Q: What is the target, and where does the binder sit on it?

A: It is a phage protein from the Bacillus cereus group. The binder, an 84-residue minibinder, lies across a site made of helices and loops. All structures and outcomes here are computed, reflecting how good the interface looks in prediction, with no experiment behind them.

Q: Here is the target sequence: MQNRLSTNLIGIIEGLVKDNKTLAKYLENNVSNPLTCKSFVDSEKYDCTKLIMTKVFPFPFDVDSTLQEGSQVRVFYYSGEMNTDTVVRDSLVVFDIILAKSLWLINDGKPSLRPYDIADEIMKHFRDKSITGVGRLHFIEFSHLMVNEKFSGIRLFAEVTDFVANDI

And here is the starting design: GDRSFLDRALDNLEERAEYNLEQVGEDPDGAEEALREFRSKLREIRRGDEDEDIEDQLRRAYEAFQEFQRRLQEFARRRSSSSS

This is the structural model for those sequences.
């Protein structure tokens, strides 16, 4: 018996990190030029799936005990609608981009803000992708996340669009 | 699928724990025990009930990792805060 909600969320996370060194650089490099600094992420041996459960997590952020400088992404279901027959038809998945405020200002050639750049990278990464079992993600909204004095971020809202083909 | 993702996630956590232990240096008194306890918890999760939600399995693993990290920070503070 398959758990489609969990399997689909896992697929979204695997899709996000797969071959995404740009995201890995933003999340791993705690310097003001995360994309152009010398980075272990540049190694041909670097495996972007190492972000799973170290920087990219399948559950909400708990404000808590281990405060350290860093960036992370939390991916989870915000809500879902089950229409006429208990099948989930529309789901909202959120990407919570959370980082220390000290890591916001970056410059890889021109000034920018790390959380918005990460948001742009996430949205760009999914633009032309269909994820098995999930379909395409349609990003519909973002909002600020107020976490605490030292941490803040951005919440991206994505609607999961199941592709239904009528094979007649 | 799900099992492959769980195993990958647990491997990633274990690798990060081992790396962090190495940064503290040798510890005859307790950090190795903390690592052993953490590894034991991960083994429990790997062998766990397949009916358990994978998100709950991952959350338990991360909580165990955070506990290991807290203990390791305590050892590092005592052993080697050397200078500033």
């Amino acid at each position: 018996m398959q758990n489609r909600l969990s399997t689909n969320l896992i697929g979204i996370i695997e899709g996000l990190v797969k071959d995404n060194k740009t995201l890995a650089k933003y999340l791993e490099n705690n310097v003001s030029n995360p994309l152009t600094c010398k980075s272990f992420v540049d190694s041909e041996k670097y495996d972007c799936t190492k972000l799973i459960m170290t920087k990219v997590f399948p559950f909400p952020f708990d404000v808590d005990s281990t405060l350290q400088e860093g960036s992370q992404v939390r991916v989870f279901y915000y809500s879902g609608e089950m229409n006429t027959d208990t099948v989930v038809r529309d789901s909202l998945v959120v990407f919570d981009i959370i980082l220390a405020k000290s890591l916001w200002l970056i410059n890889d050639g021109k000034p920018s803000l790390r959380p918005y750049d990460i948001a742009d990278e996430i949205m760009k990464h999914f633009r032309d992708k269909s994820i098995t079992g999930v379909g395409r993600l349609h990003f519909i909204e973002f909002s600020h996340l107020m976490v605490n004095e030292k941490f803040s971020g951005i919440r991206l809202f994505a609607e999961v669009t199941d592709f239904v083909a009528n094979d007649i | 699928g799900d099992r492959s993702f769980l195993d990958r996630a647990l491997d990633n956590l274990e690798e990060r724990a081992e790396y962090n232990l190495e940064q503290v240096g040798e510890d005859p008194d307790g950090a190795e025990e903390a690592l052993r306890e953490f590894r034991s918890k991960l083994r429990e999760i790997r062998r766990g009930d397949e009916d358990e939600d994978i998100e709950d399995q991952l959350r338990r693993a991360y909580e165990a990792f955070q506990e290991f990290q807290r203990r390791l920070q305590e050892f590092a503070r005592r052993r080697s805060s050397s200078s500033s």

How do they meet?

A: On binder helix 1, F5 rests against target I10, I13, E14 and I52, while binder A9 and L13 cover target M53. Binder R8, E15 and R16 form salt bridges with target D47, K50 and E28, respectively. Helix 3 adds nonpolar contacts through binder I54, L58 and Y62.

Q: With that as the working design, what does R59->N in helix 3 do?

A: It is computed to be neutral, so it is not kept. The arginine only grazes target F59, and asparagine settles more closely against that ring, with no evident benefit.

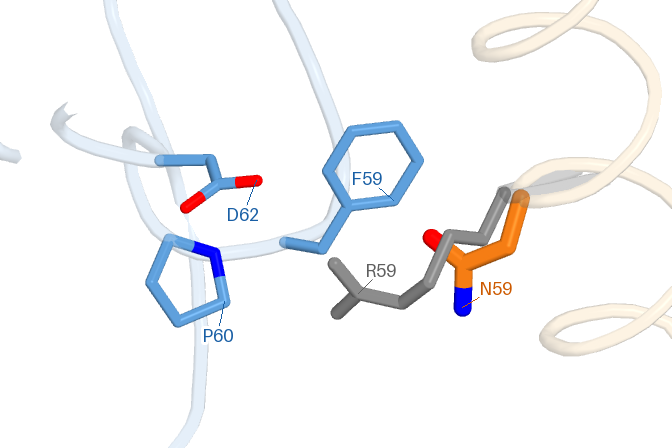
R59->N near target F59, P60 and D62, with the old side chain gray, the new one orange and target residues blue. Only one of the repeated predictions is pictured each time, with dashes for its possible hydrogen bonds; the discussion ignores those that don't recur across predictions.

Q: What about F5->G with L13->E, both in helix 1?

A: This variant is computed to be strongly unfavorable, and it cannot be placed reliably on the target. Glycine removes the ring from the target's isoleucine patch, and glutamate puts a charge where leucine meets target M53. Either could be responsible.

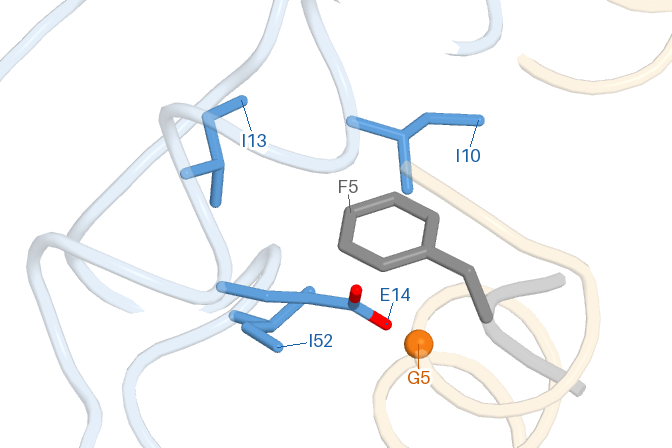
F5->G laid onto the earlier design's pose, with target I10, I13, E14 and I52.

Q: And L58->F with R59->K, in helix 3?

A: Together they are computed to be unfavorable. Phenylalanine keeps leucine's contact with target M53 and reaches target P58 and F59, while lysine finds no lasting partner. Binder D2 gains a hydrogen bond to target S6, but binder I54 loses its packing against target I10, so the helix may be shifting.

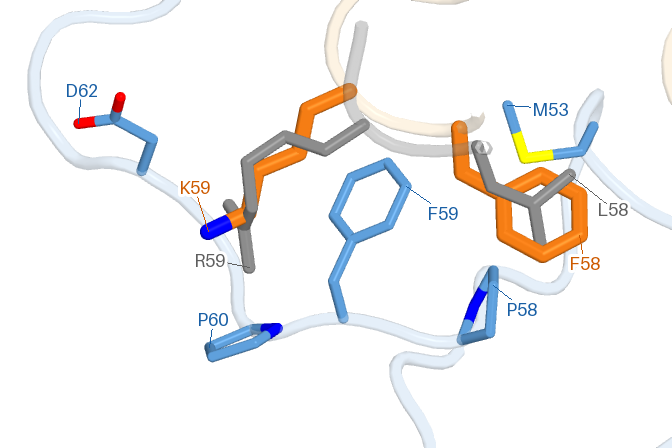
L58->F and R59->K with target M53, P58, F59, P60 and D62.

Q: How does F5->M fare?

A: It is computed to be strongly unfavorable, leaving no dependable binding arrangement. Methionine is hydrophobic too, but its flexible chain probably cannot replace a broad, rigid ring against target I10, I13 and I52.

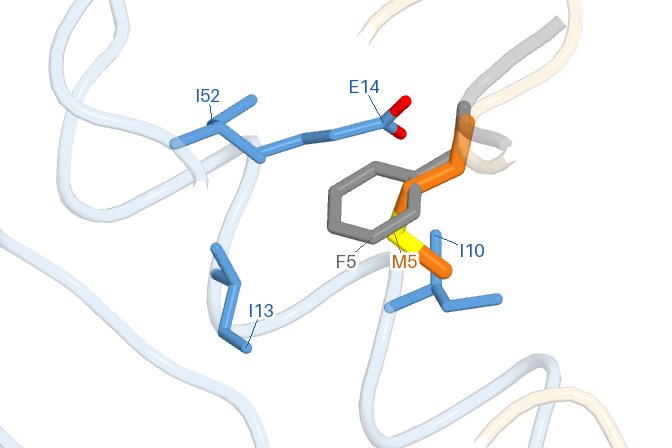
F5->M laid onto the earlier design's pose, with target I10, I13, E14 and I52.

Q: What happens with E15->P in helix 1 and Y62->Q in helix 3?

A: The pair is computed to be unfavorable. Proline loses the salt bridge to target K50 and may strain the helix. Glutamine retains target F59 but gives up tyrosine's contacts with target M53 and F57. Binder R16 also ends up near the similarly charged target K55. The effects cannot be separated.

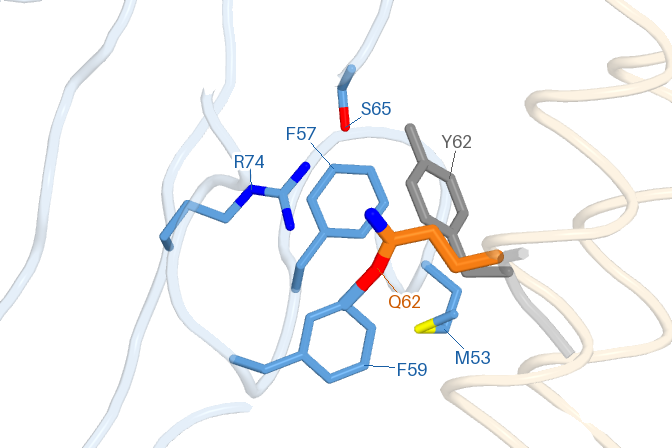
Y62->Q with target M53, F57, F59, S65 and R74.

Q: And F5->L?

A: Leucine is computed to be strongly unfavorable, and the binder's placement becomes uncertain. As with methionine, hydrophobicity alone seems insufficient for the target's isoleucine patch, which suggests that phenylalanine's size and shape matter.

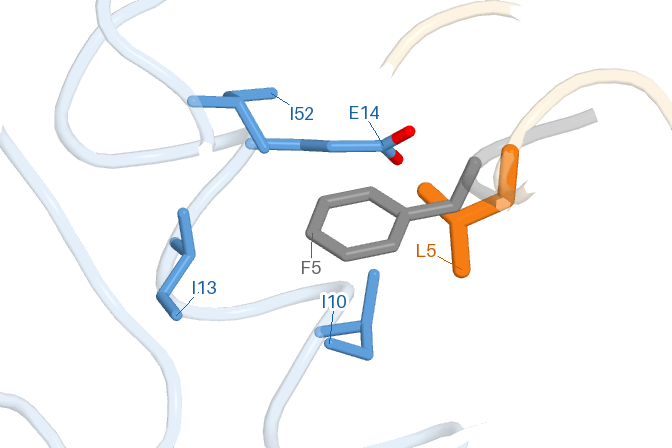
F5->L with target I10, I13, E14 and I52.

Q: What does D2->R do at the start of helix 1?

A: The charge reversal is computed to be neutral, and the working design stays. Aspartate's hydrogen bond to target T7 gives way to arginine lying against target I10, apparently an even trade.

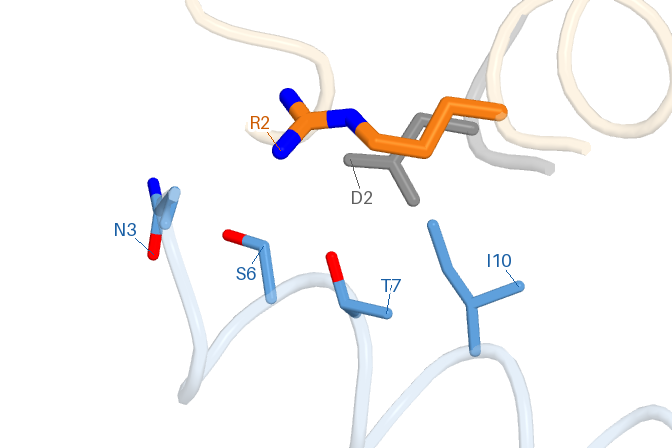
D2->R with target N3, S6, T7 and I10.

Q: And D2->E?

A: This is computed to be favorable and becomes the working design. Glutamate hydrogen-bonds to target S6 instead of T7 and also touches target I10, so its extra methylene may let it combine polar and nonpolar contacts. Elsewhere, binder R70 meets target T66, while binder I54 eases away from target I10.

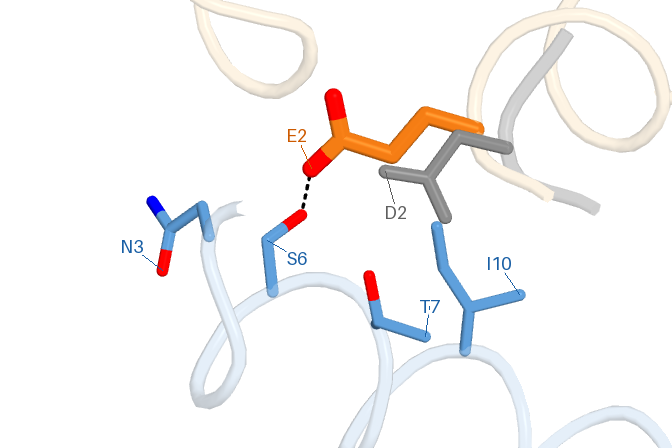
D2->E with target N3, S6, T7 and I10.

Q: How about E15->R?

A: It is computed to be unfavorable. The salt bridge to target K50 disappears, and arginine makes no stable contact in return, plausibly because it faces another positive charge. Binder R70 also loses target T66.

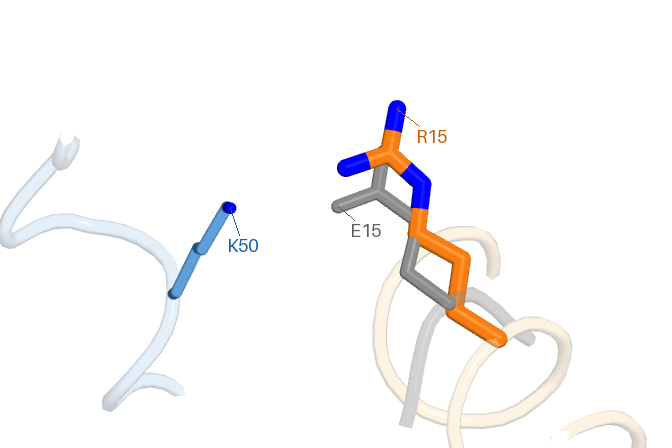
E15->R with target K50.

Q: What about I54->F with Y62->H, both in helix 3?

A: The combination is computed to be favorable, and both substitutions are carried forward. Isoleucine only skims target S6 and I10, whereas the larger phenylalanine sits against I10. Histidine keeps target F57 and F59, drops target M53 and adds a hydrogen bond to target R74. Binder R70 loses contact with target T66. Either substitution could account for the gain.

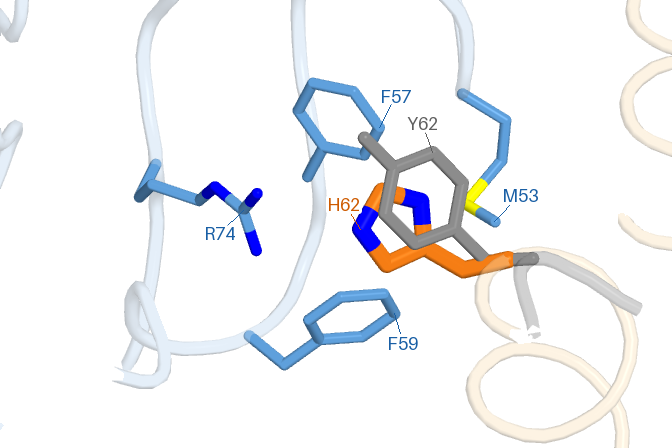
Y62->H with target M53, F57, F59 and R74.

Q: And G1->S at the N-terminus, with E55->M in helix 3?

A: This variant is computed to be favorable and is the new working design. Serine, like glycine, just brushes target I10. Glutamate has no steady partner, but methionine lies against the nonpolar ring of target P58. That is a plausible explanation, though neither substitution appears alone.

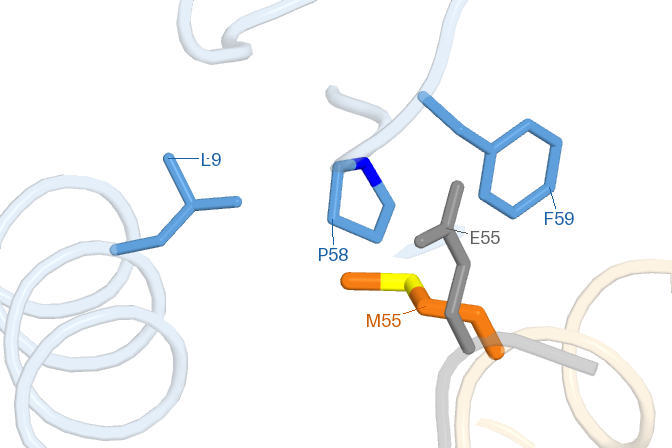
E55->M with target L9, P58 and F59.

Q: What do R8->F in helix 1 and M55->F do?

A: They are computed to be strongly unfavorable. Binder R8 rests on target T49, and its replacement makes no lasting contact. Binder F55 keeps target P58 and adds target S6 and L9, while binder Q73 gains target Q68. Wider contact does not ensure a better prediction, and it is unclear which ring does the harm.

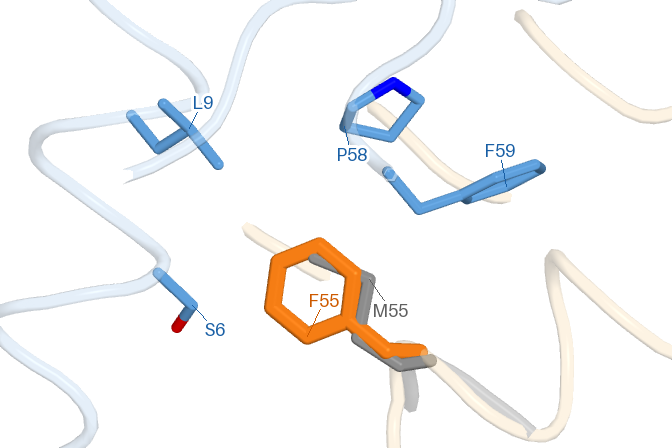
M55->F with target S6, L9, P58 and F59.

Q: How about N12->T with E15->W, in helix 1?

A: That pairing is computed to be strongly unfavorable. Threonine still touches target K50 but loses asparagine's hydrogen bonds to the backbone of target T49 and I52. Tryptophan lies against target F40 and K50 without the salt bridge. Binder R16 gains a hydrogen bond to target T54 and moves clear of target K55, but this apparently cannot offset the lost polar contacts.

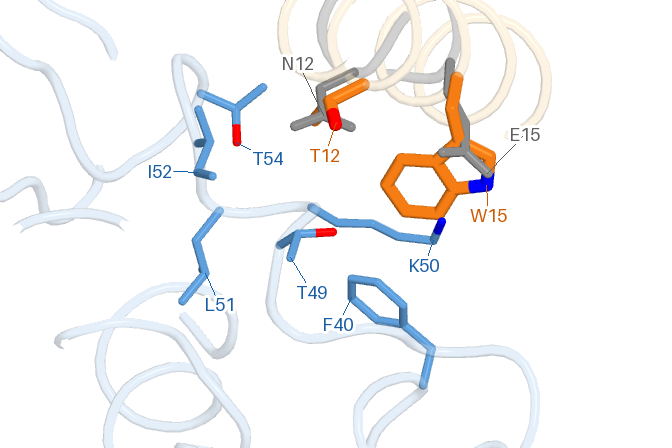
N12->T and E15->W with target F40, T49, K50, L51, I52 and T54.

Q: And F5->V with E15->Q?

A: The variant is computed to be strongly unfavorable, with no trustworthy position on the target. Valine is probably too small for the patch phenylalanine covers, and uncharged glutamine cannot form the salt bridge to target K50. Both may contribute.

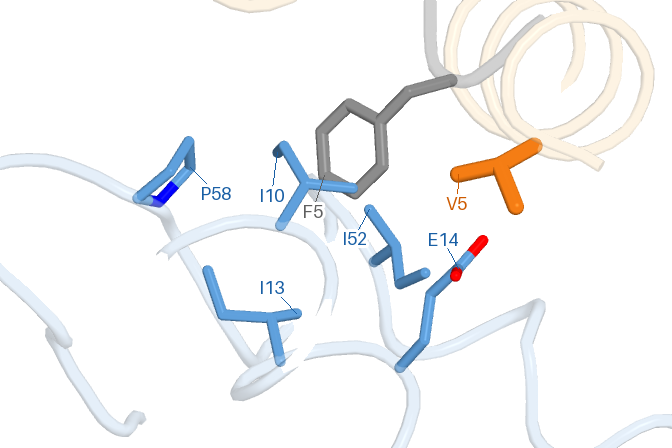
F5->V with target I10, I13, E14, I52 and P58.

Q: What about R8->Y, with Q66->R in helix 3?

A: These are computed to be strongly unfavorable, and no reliable complex emerges. In the working design, binder R8 meets target T49, and binder Q66 only lightly touches target F61, D64 and L67. Those modest contacts do not explain so large a loss.

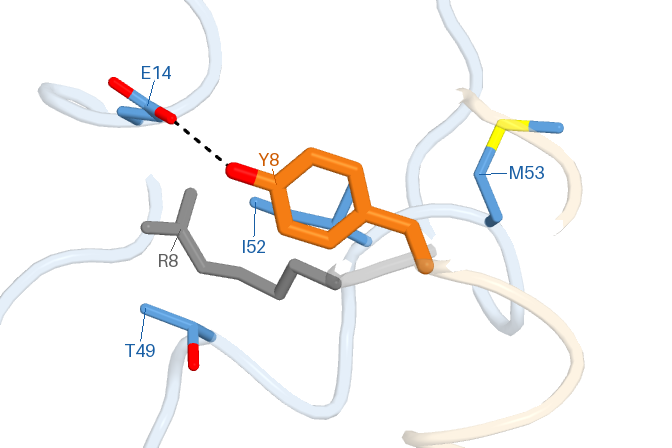
R8->Y with target E14, T49, I52 and M53.

Q: How do E2->T and R16->H fare in helix 1?

A: Jointly they are computed to be strongly unfavorable. Threonine trades the hydrogen bond to target S6 for contact with target I10. Histidine stays against target T54 and avoids the like charge of target K55, but loses the salt bridge to target E28. Although binder H62 gains target M53, the polar losses probably weigh more.

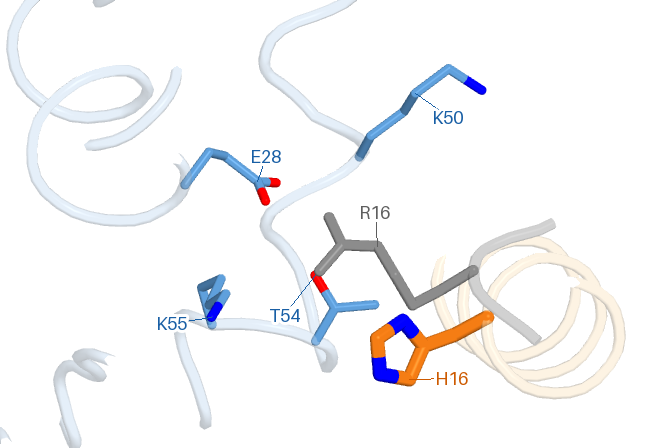
R16->H with target E28, K50, T54 and K55.

Q: And Q73->L in helix 3?

A: It is computed to be neutral and is not adopted. Glutamine hydrogen-bonds to the backbone of target T66, while leucine has no persistent contact, so that bond seems to contribute little.

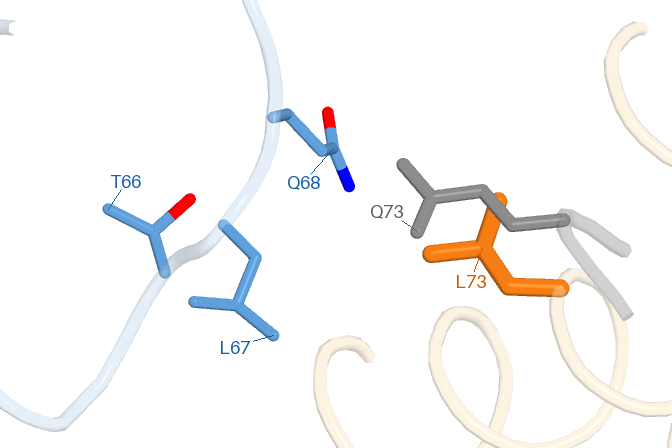
Q73->L with target T66, L67 and Q68.

Q: Which design is best overall?

A: The one carrying G1->S, D2->E, I54->F, E55->M and Y62->H. It is computed to be far more favorable than the start, with a confidently predicted interface. Its sequence is: SERSFLDRALDNLEERAEYNLEQVGEDPDGAEEALREFRSKLREIRRGDEDEDFMDQLRRAHEAFQEFQRRLQEFARRRSSSSS

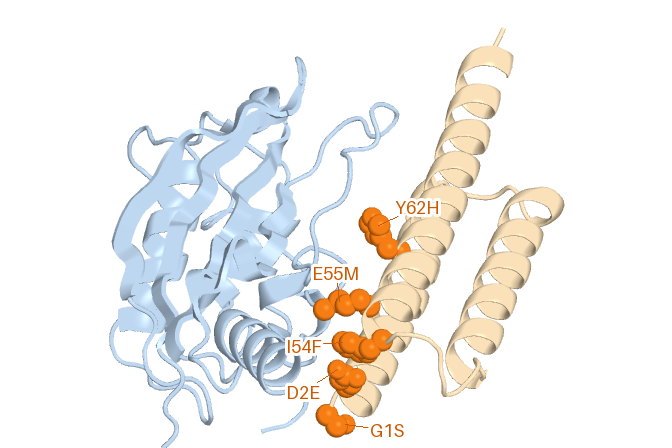
The whole final complex, with the target pale blue, the binder pale orange and side chains that differ from the start as orange spheres.

Q: What does this target want from a binder?

A: Most clearly, the predictions favor phenylalanine at binder position 5, against target I10, I13, E14 and I52. They also favor polar partners along helix 1: E2 for target S6, and E15 for target K50. Binder N12, bonded to the target backbone, and binder R16, paired with target E28, look worth keeping, though that evidence comes from paired substitutions.

The favored design covers target M53 with binder A9, L13 and L58. On helix 3, it places aromatic F54 against target I10, flexible M55 against target P58, and the H62 ring against target F57, F59 and F61. Binder positions 59 and 73 seem more tolerant.

The predictions argue against replacing binder F5 with smaller or aliphatic side chains and against removing the negative charge at position 15. Less certainly, they disfavor aromatic residues at binder positions 8, 55 and 58, and a negative charge at 13.